Engineer: What is the target, and where does the binder sit on it?

Analyst: It is a cold-shock DNA-binding protein from Blastocystis, or possibly one domain of that protein. The site is a face of beta strands with exposed aromatic side chains, bordered by loops carrying several lysines.

Engineer: The target sequence is: MFGLVKSVTSVVPRTAACLRYVYTGKCKWFNNKKGYGFIIPDPGSDLTTDIFVHQSSIKSSGFRFLKEGESVEFDVTDGQKGKVATNVTAPGGLAFNRVLV

The starting design, a 93-residue minibinder, is: ENEEDLLDEELFRTWWKIAEDIIEDAREALESSGDLEEVAREFEVKLESMFRAAKSMGLKRRRIERIRNKMRRNVREFSDLIRRVYERVMAES

Predicted starting complex, target first:
């Protein structure tokens, strides 16, 4: 494999200099009006349920929302409301680009 | 009064609101587009997410049943397809 060796699990290293893993998944649905939705984790992780995501956890240059089916990377935190997604980004750790055109 | 009761009440209020939102989303989608099969599919997906997550968070069974009853009452106003989807998800959850 030329270049960096890519992880083969559904949990991948986020940066080449950091061995901290993030989860991968897809937006199952997101209510733009209410600002929340759920992520369905990719197979092969220890996550066994859909993961709640609030718009405040989405890294975006503009509006904070997810599109159904959109690939995401995220952390999971145990909060008072159960497991929630944090640091939700596009693949590669990139903020979503939601600038209106 | 104790910490467990306060957490359970906060969880209940959160999931109650999510249930209301799912019903509202379905009603609005039917009114705007009328694509019954698409609305039913989206409703099923949202219900599955809600009840799977609510159970994993340890919401008490009595609270879950109250939410189920609320949603059952509201889906009476929808088409037979959406009502059957609701009943299928509830039987599985």
């Amino acid at each position: 494999m030329f270049g960096l060796v890519k992880s083969v699990t559904s949990v991948v290293p986020r940066t080449a200099a950091c061995l901290r893993y993030v989860y991968t998944g897809k937006c199952k649905w997101f209510n733009n009006k209410k600002g929340y939705g759920f992520i369905i984790p990719d197979p092969g992780s220890d996550l066994t349920t859909d993961i709640f995501v609030h718009q405040s956890s989405i890294k975006s240059s503009g509006f904070r929302f997810l599109k159904e089916g959109e690939s995401v990377e995220f952390d999971v935190t145990d909060g008072q409301k159960g497991k929630v997604a944090t640091n939700v980004t596009a693949p590669g750790g990139l903020a979503f680009n939601r600038v209106l055109v | 009064e104790n910490e467990e009761d306060l957490l359970d009440e906060e969880l209940f209020r959160t999931w109650w609101k999510i249930a209301e939102d799912i019903i509202e989303d379905a009603r609005e989608a039917l009114e705007s587009s009328g694509d019954l099969e698409e609305v039913a599919r989206e409703f099923e997906v949202k219900l599955e997410s809600m009840f799977r997550a609510a159970k994993s968070m340890g919401l008490k069974r009595r609270r879950i049943e109250r939410i189920r009853n609320k949603m059952r009452r509201n889906v009476r106003e929808f088409s037979d397809l959406i009502r059957r989807v609701y009943e299928r998800v509830m039987a599985e959850s």

How do they meet?

Analyst: Binder helix 1 runs past the target's Tyr36, Phe52 and Lys34, while helix 2 lies against its Trp29, Phe38 and Thr49. All structures and outcomes here are computed predictions, and none has been measured. Each trial is compared with the parent, the best design up to that point.

Engineer: The first trial is I18D, in helix 1. What happens?

Analyst: The modelled interface deteriorates sharply, and the binder can no longer be placed with confidence. In the parent, Ile18 rests against the target's Tyr36 and Phe52. Burying a charged carboxylate against those rings is probably costly, since it gives up water and gains no partner. The starting design remains the parent.

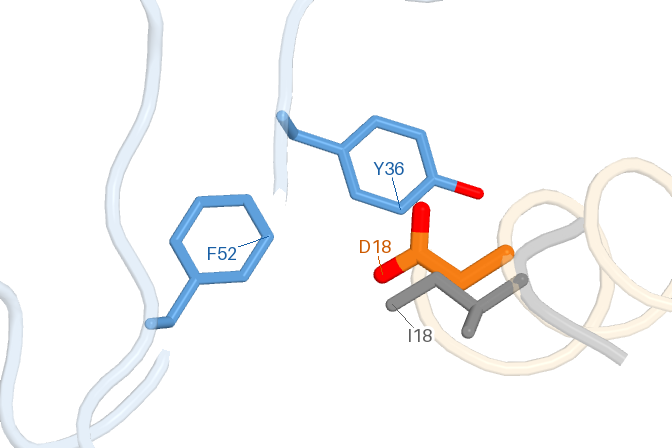
I18D laid onto the parent's pose near Tyr36 and Phe52, with the old side chain gray, the new one orange and target residues blue. The close-ups each come from a single predicted structure, whose polar contacts are dashed; some don't hold up in repeat predictions, and the text doesn't count them.

Engineer: What about T14F, one turn earlier?

Analyst: It improves the modelled interface greatly and becomes the parent. Thr14 touches only the target's Lys81, whereas Phe14 keeps that contact and also reaches Phe52. The larger ring plausibly fills the space between the aromatic face and the lysine's hydrocarbon stem.

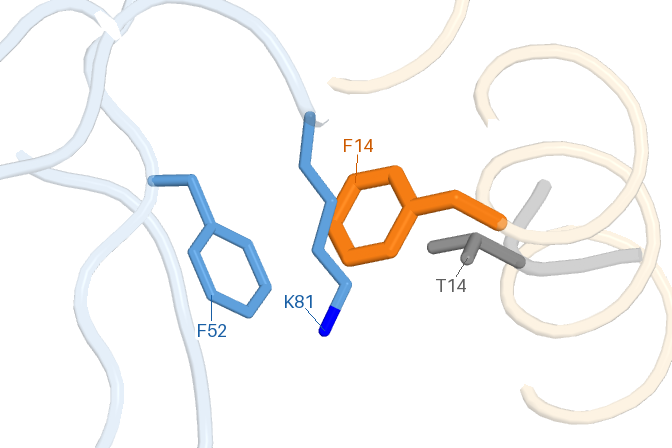
T14F beside the target's Phe52 and Lys81.

Engineer: And V45T, in helix 2?

Analyst: The modelled interface is about the same, so the parent stays. Val45 leans on the target's Lys28 and Trp29, and the similarly shaped but polar threonine keeps only Lys28. The binder's Arg52 also loses a backbone hydrogen bond with target Thr49. Neither loss seems to matter much here.

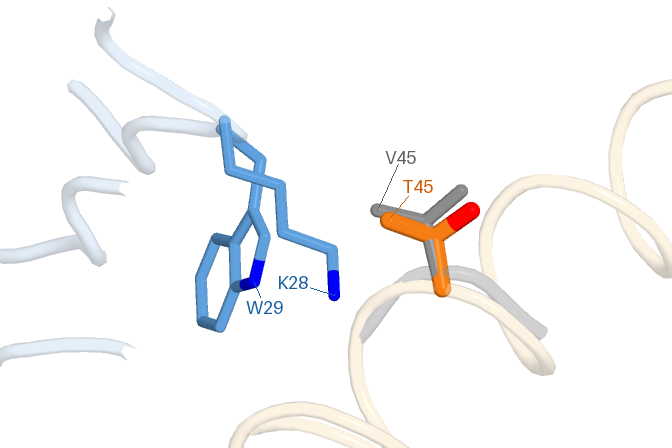
V45T with the target's Lys28 and Trp29.

Engineer: How does M57N/K70E fare?

Analyst: The modelled interface improves by a wide margin, and both substitutions are carried forward. Met57, in helix 2, lies against the target's Gly82 and Lys83. Asn57 stays on Gly82 and hydrogen-bonds to the Lys83 backbone, a natural role for a short amide. Position 70, in helix 3, has no lasting target contact with either side chain, though glutamate makes the binder more negative opposite a lysine-rich site. Either change could contribute, and this trial cannot separate them.

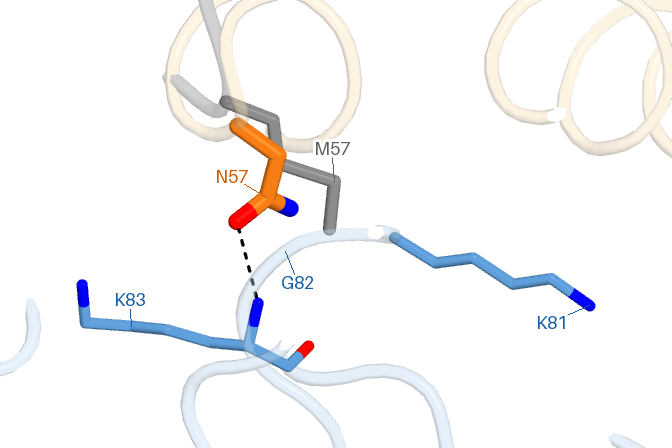
M57N near the target's Lys81, Gly82 and Lys83.

Engineer: What does K46Q do in helix 2?

Analyst: It leaves the modelled interface essentially unchanged and is not kept. Lysine and glutamine both lie against the target's Trp29, which suggests that the contact does not need a positive charge.

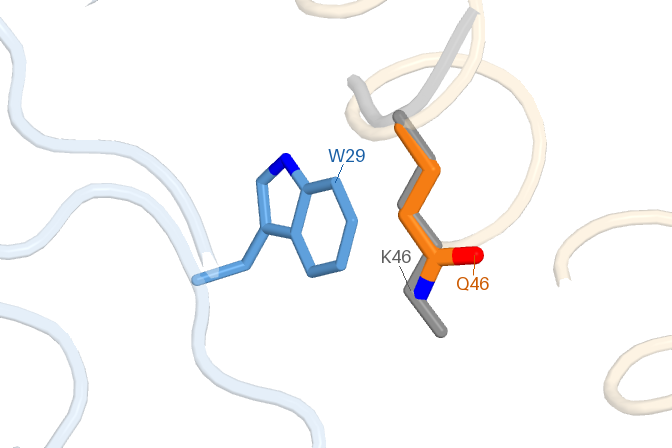
K46Q beside the target's Trp29.

Engineer: Back in helix 1, what comes of F14V?

Analyst: The modelled interface deteriorates badly, so Phe14 stays. Valine still touches the target's Lys81 but misses Phe52, as threonine does, and the binder's Leu11 loses its own contact with Lys81. Being nonpolar is apparently not enough without the reach of the ring.

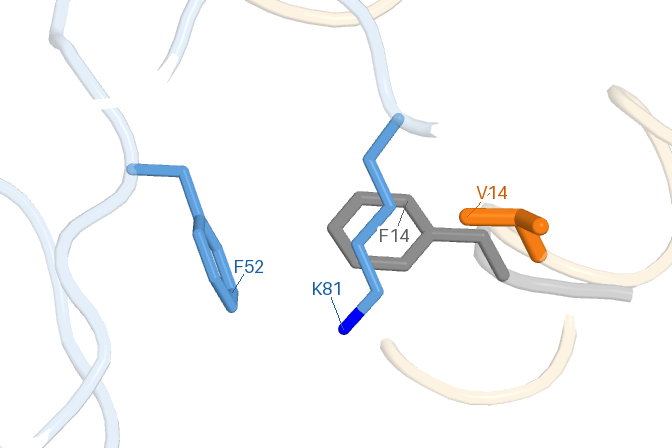
F14V with the target's Phe52 and Lys81.

Engineer: What about L7R/N74G?

Analyst: There is no real change in the modelled interface, and neither substitution is kept. Leu7, early in helix 1, touches the target's Gln80, while Arg7 finds no stable partner in this model. Position 74, in helix 3, makes no persistent target contact before or after. The Gln80 contact looks dispensable.

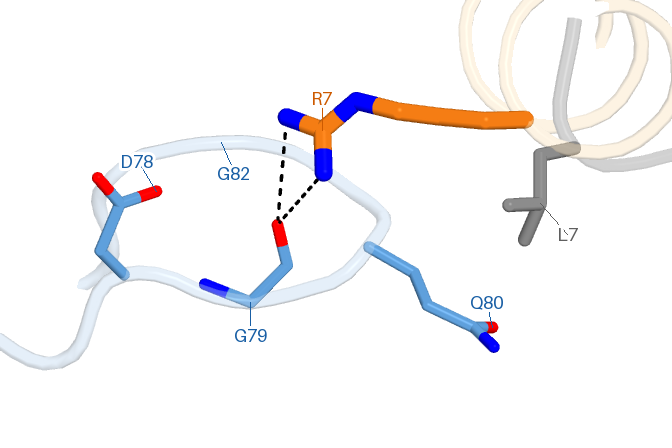
L7R near the target's Asp78, Gly79, Gln80 and Gly82.

Engineer: And D21N/E24T, further along helix 1?

Analyst: The modelled interface deteriorates steeply, and the parent stands. The binder's Asp21 and Glu24 both form salt bridges with target Lys34, and Asp21 also hydrogen-bonds to Tyr36. Asn21 still sits against both residues without those bonds, and Thr24 only grazes Lys34. The binder's Glu28 also loses its salt bridge with target Lys33, and its Arg52 stops resting on Thr49. Removing negative charge beside this lysine loop is the likely cause, though each substitution's share is unknown.

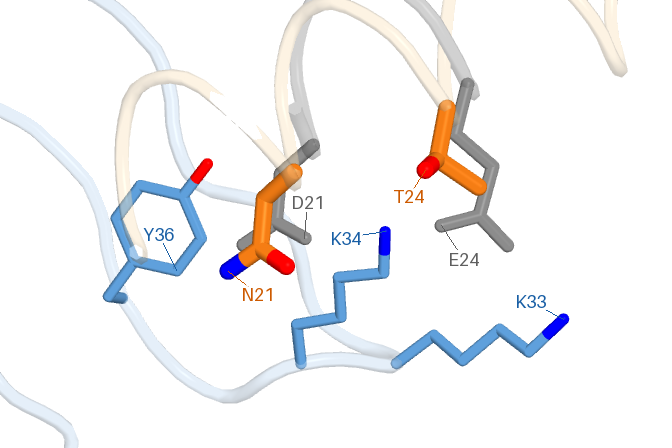
D21N/E24T with the target's Lys33, Lys34 and Tyr36.

Engineer: What is the result of D25L/S56T?

Analyst: The modelled interface deteriorates, and the pair is dropped. Asp25, in helix 1, hydrogen-bonds to the target's Asn31, while leucine cannot and hardly reaches it. In helix 2, Thr56 touches target Thr49 as serine does. Nearby, the binder's Ala53 gains contact with Phe38 but loses a backbone hydrogen bond with Thr49. Either substitution could be responsible.

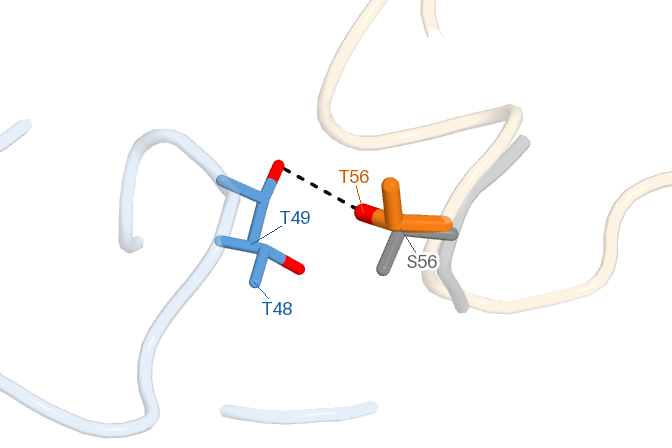
S56T beside the target's Thr48 and Thr49.

Engineer: And D25Q by itself?

Analyst: Here too the modelled interface deteriorates, so Asp25 stays. Glutamine keeps a hydrogen bond to the target's Asn31 and even packs against it, so the contacts do not explain the decline. Both replacements remove a negative charge near the target's Lys33 and Lys34, which may be what counts.

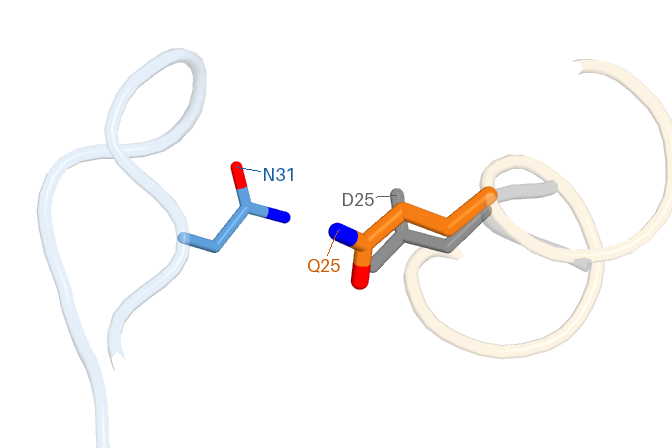
D25Q with the target's Asn31.

Engineer: How does W15Y, in helix 1, turn out?

Analyst: It improves the modelled interface and joins the parent. Trp15 lies against the target's Phe38, while Tyr15 leaves it and just brushes Lys81. The binder's Ala53 now meets Phe38. The smaller ring may let helix 2 settle onto the strands, but that Ala53 contact also appears with D25L/S56T, so it is not a full explanation.

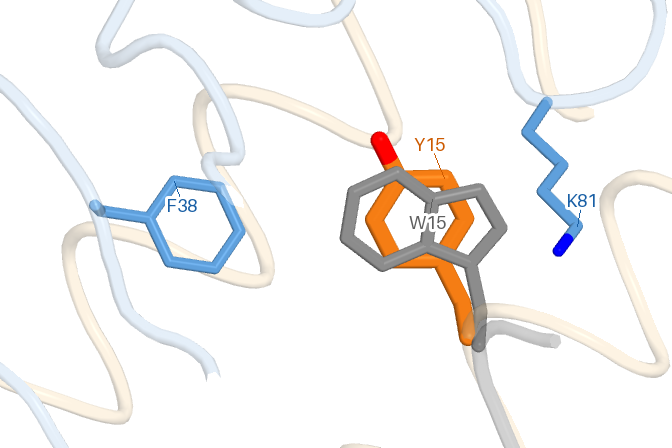
W15Y with the target's Phe38 and Lys81.

Engineer: What does K46Q do on this parent?

Analyst: Again the modelled interface holds level, and the substitution is left out. Gln46 keeps the contact with target Trp29. The binder's Ser49 gains a hydrogen bond to target Lys28, while its Lys17 comes close to the like-charged target Lys34, so the effects may offset.

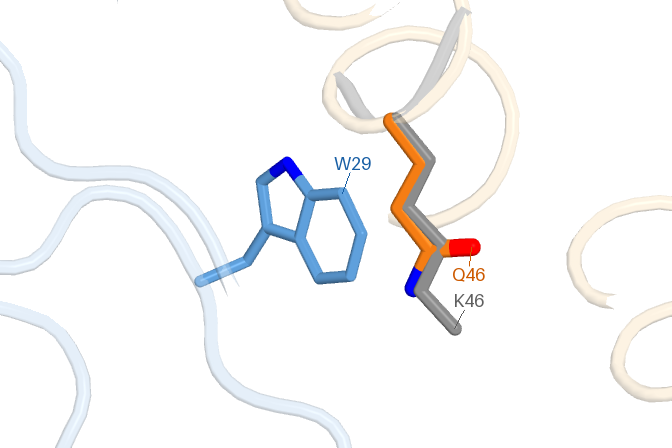
K46Q against the target's Trp29.

Engineer: What about K46D/S56D?

Analyst: The modelled interface deteriorates severely, with no reliable placement of the binder, and the parent is retained. Lys46 normally rests on the target's Trp29, and Ser56 on its Thr49. A carboxylate may suit the tryptophan's face poorly, and another near target Asp50 may be repelled. Which matters more is unresolved.

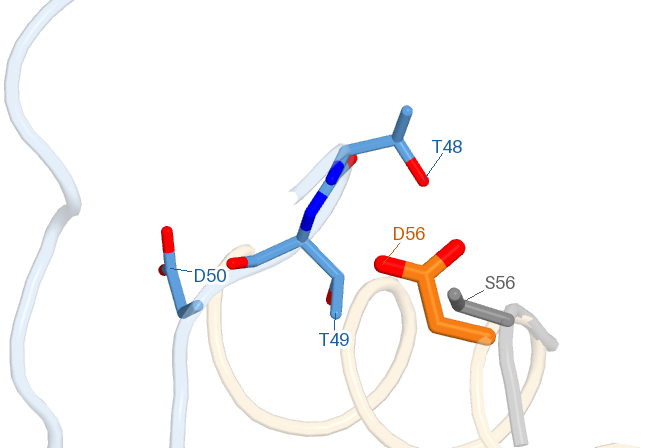
S56D laid onto the parent's pose near the target's Thr48, Thr49 and Asp50.

Engineer: And K46N/S56A at the same positions?

Analyst: This pair makes little difference to the modelled interface and is not adopted. Asn46 still meets the target's Trp29, Ala56 still meets its Thr49, and the binder's Ser49 gains the hydrogen bond to Lys28. The hydroxyl of Ser56 seems unnecessary. Since these small neutral residues are tolerated, charge is the likelier problem with the aspartates.

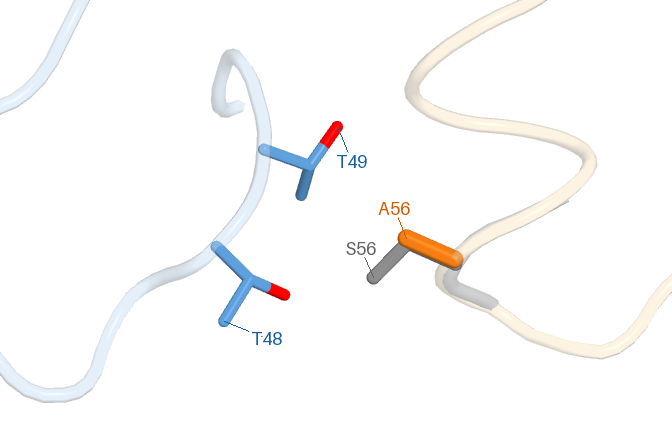
S56A beside the target's Thr48 and Thr49.

Engineer: What happens with L7R/K46M?

Analyst: The modelled interface improves, and both substitutions are kept. This time Arg7 trades leucine's contact with target Gln80 for a salt bridge with Asp78 and a hydrogen bond to the Gly79 backbone. Met46 lays a flexible nonpolar chain on target Trp29. Elsewhere, the binder's Ser49 gains its bond to Lys28, its Arg41 loses a salt bridge with target Glu68, and its Lys17 and Glu48 approach like charges on target Lys34 and Asp50. Arginine brings no gain in the earlier pairing and methionine is never tested alone, so neither can take sole credit.

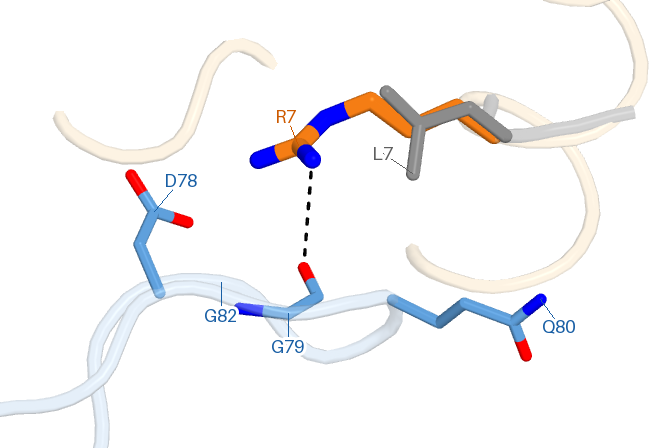
L7R with the target's Asp78, Gly79, Gln80 and Gly82.

Engineer: And F14E/I18F?

Analyst: The modelled interface deteriorates drastically, leaving no dependable binding arrangement, so both are discarded. In the parent, Phe14 covers the target's Phe52 and Lys81, and Ile18 fits against its Tyr36, Phe38 and Phe52. Glutamate would put a charge on this nonpolar patch, and phenylalanine may crowd it. Their separate effects are unknown.

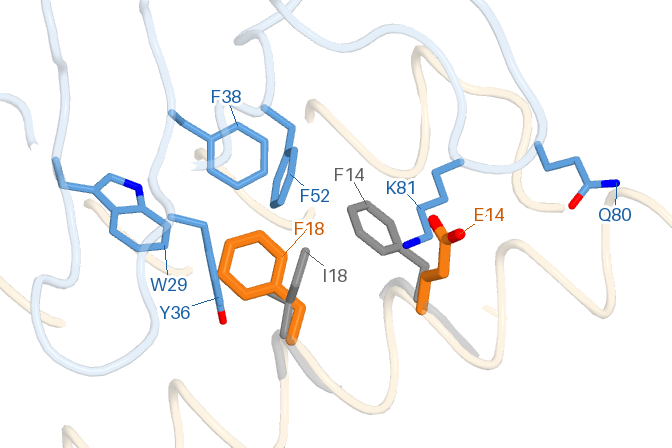
F14E/I18F laid onto the parent's pose among the target's Trp29, Tyr36, Phe38, Phe52, Gln80 and Lys81.

Engineer: Which design is best overall?

Analyst: The one carrying L7R/T14F/W15Y/K46M/M57N/K70E, whose modelled interface is confidently predicted and greatly improved over the start. Its sequence is: ENEEDLRDEELFRFYWKIAEDIIEDAREALESSGDLEEVAREFEVMLESMFRAAKSNGLKRRRIERIRNEMRRNVREFSDLIRRVYERVMAES

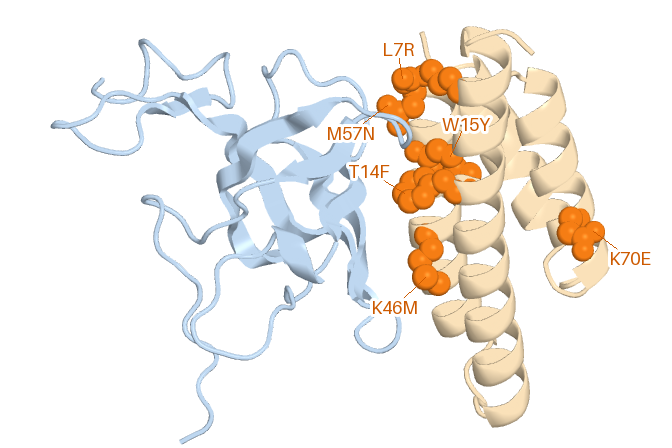
The final complex, with the target pale blue, the binder pale orange and side chains that differ from the start as orange spheres.

Engineer: So what does this target want from a binder?

Analyst: The predictions favor nonpolar cover for its aromatic face, with binder Phe14 reaching Phe52 and Ile18 fitting beside it. Tyrosine does better than tryptophan at binder position 15. Along the target's Asn31 to Lys34 loop, they favor acidic residues at binder positions 21, 24 and 25.

On helix 2, Ser49 hydrogen-bonds to the target's Lys28, Trp29 and Asp50, though no trial varies it. Position 46 tolerates several side chains against Trp29, and position 56 suits a small neutral one. Binder Asn57 and Arg7 offer polar partners to the target's Asp78 to Lys83 stretch, although each gain comes with a second substitution.

The things to avoid are a short side chain at binder position 14, charge buried against the aromatic rings, aspartates at 46 and 56 together, and loss of the acidic residues facing the target's lysines.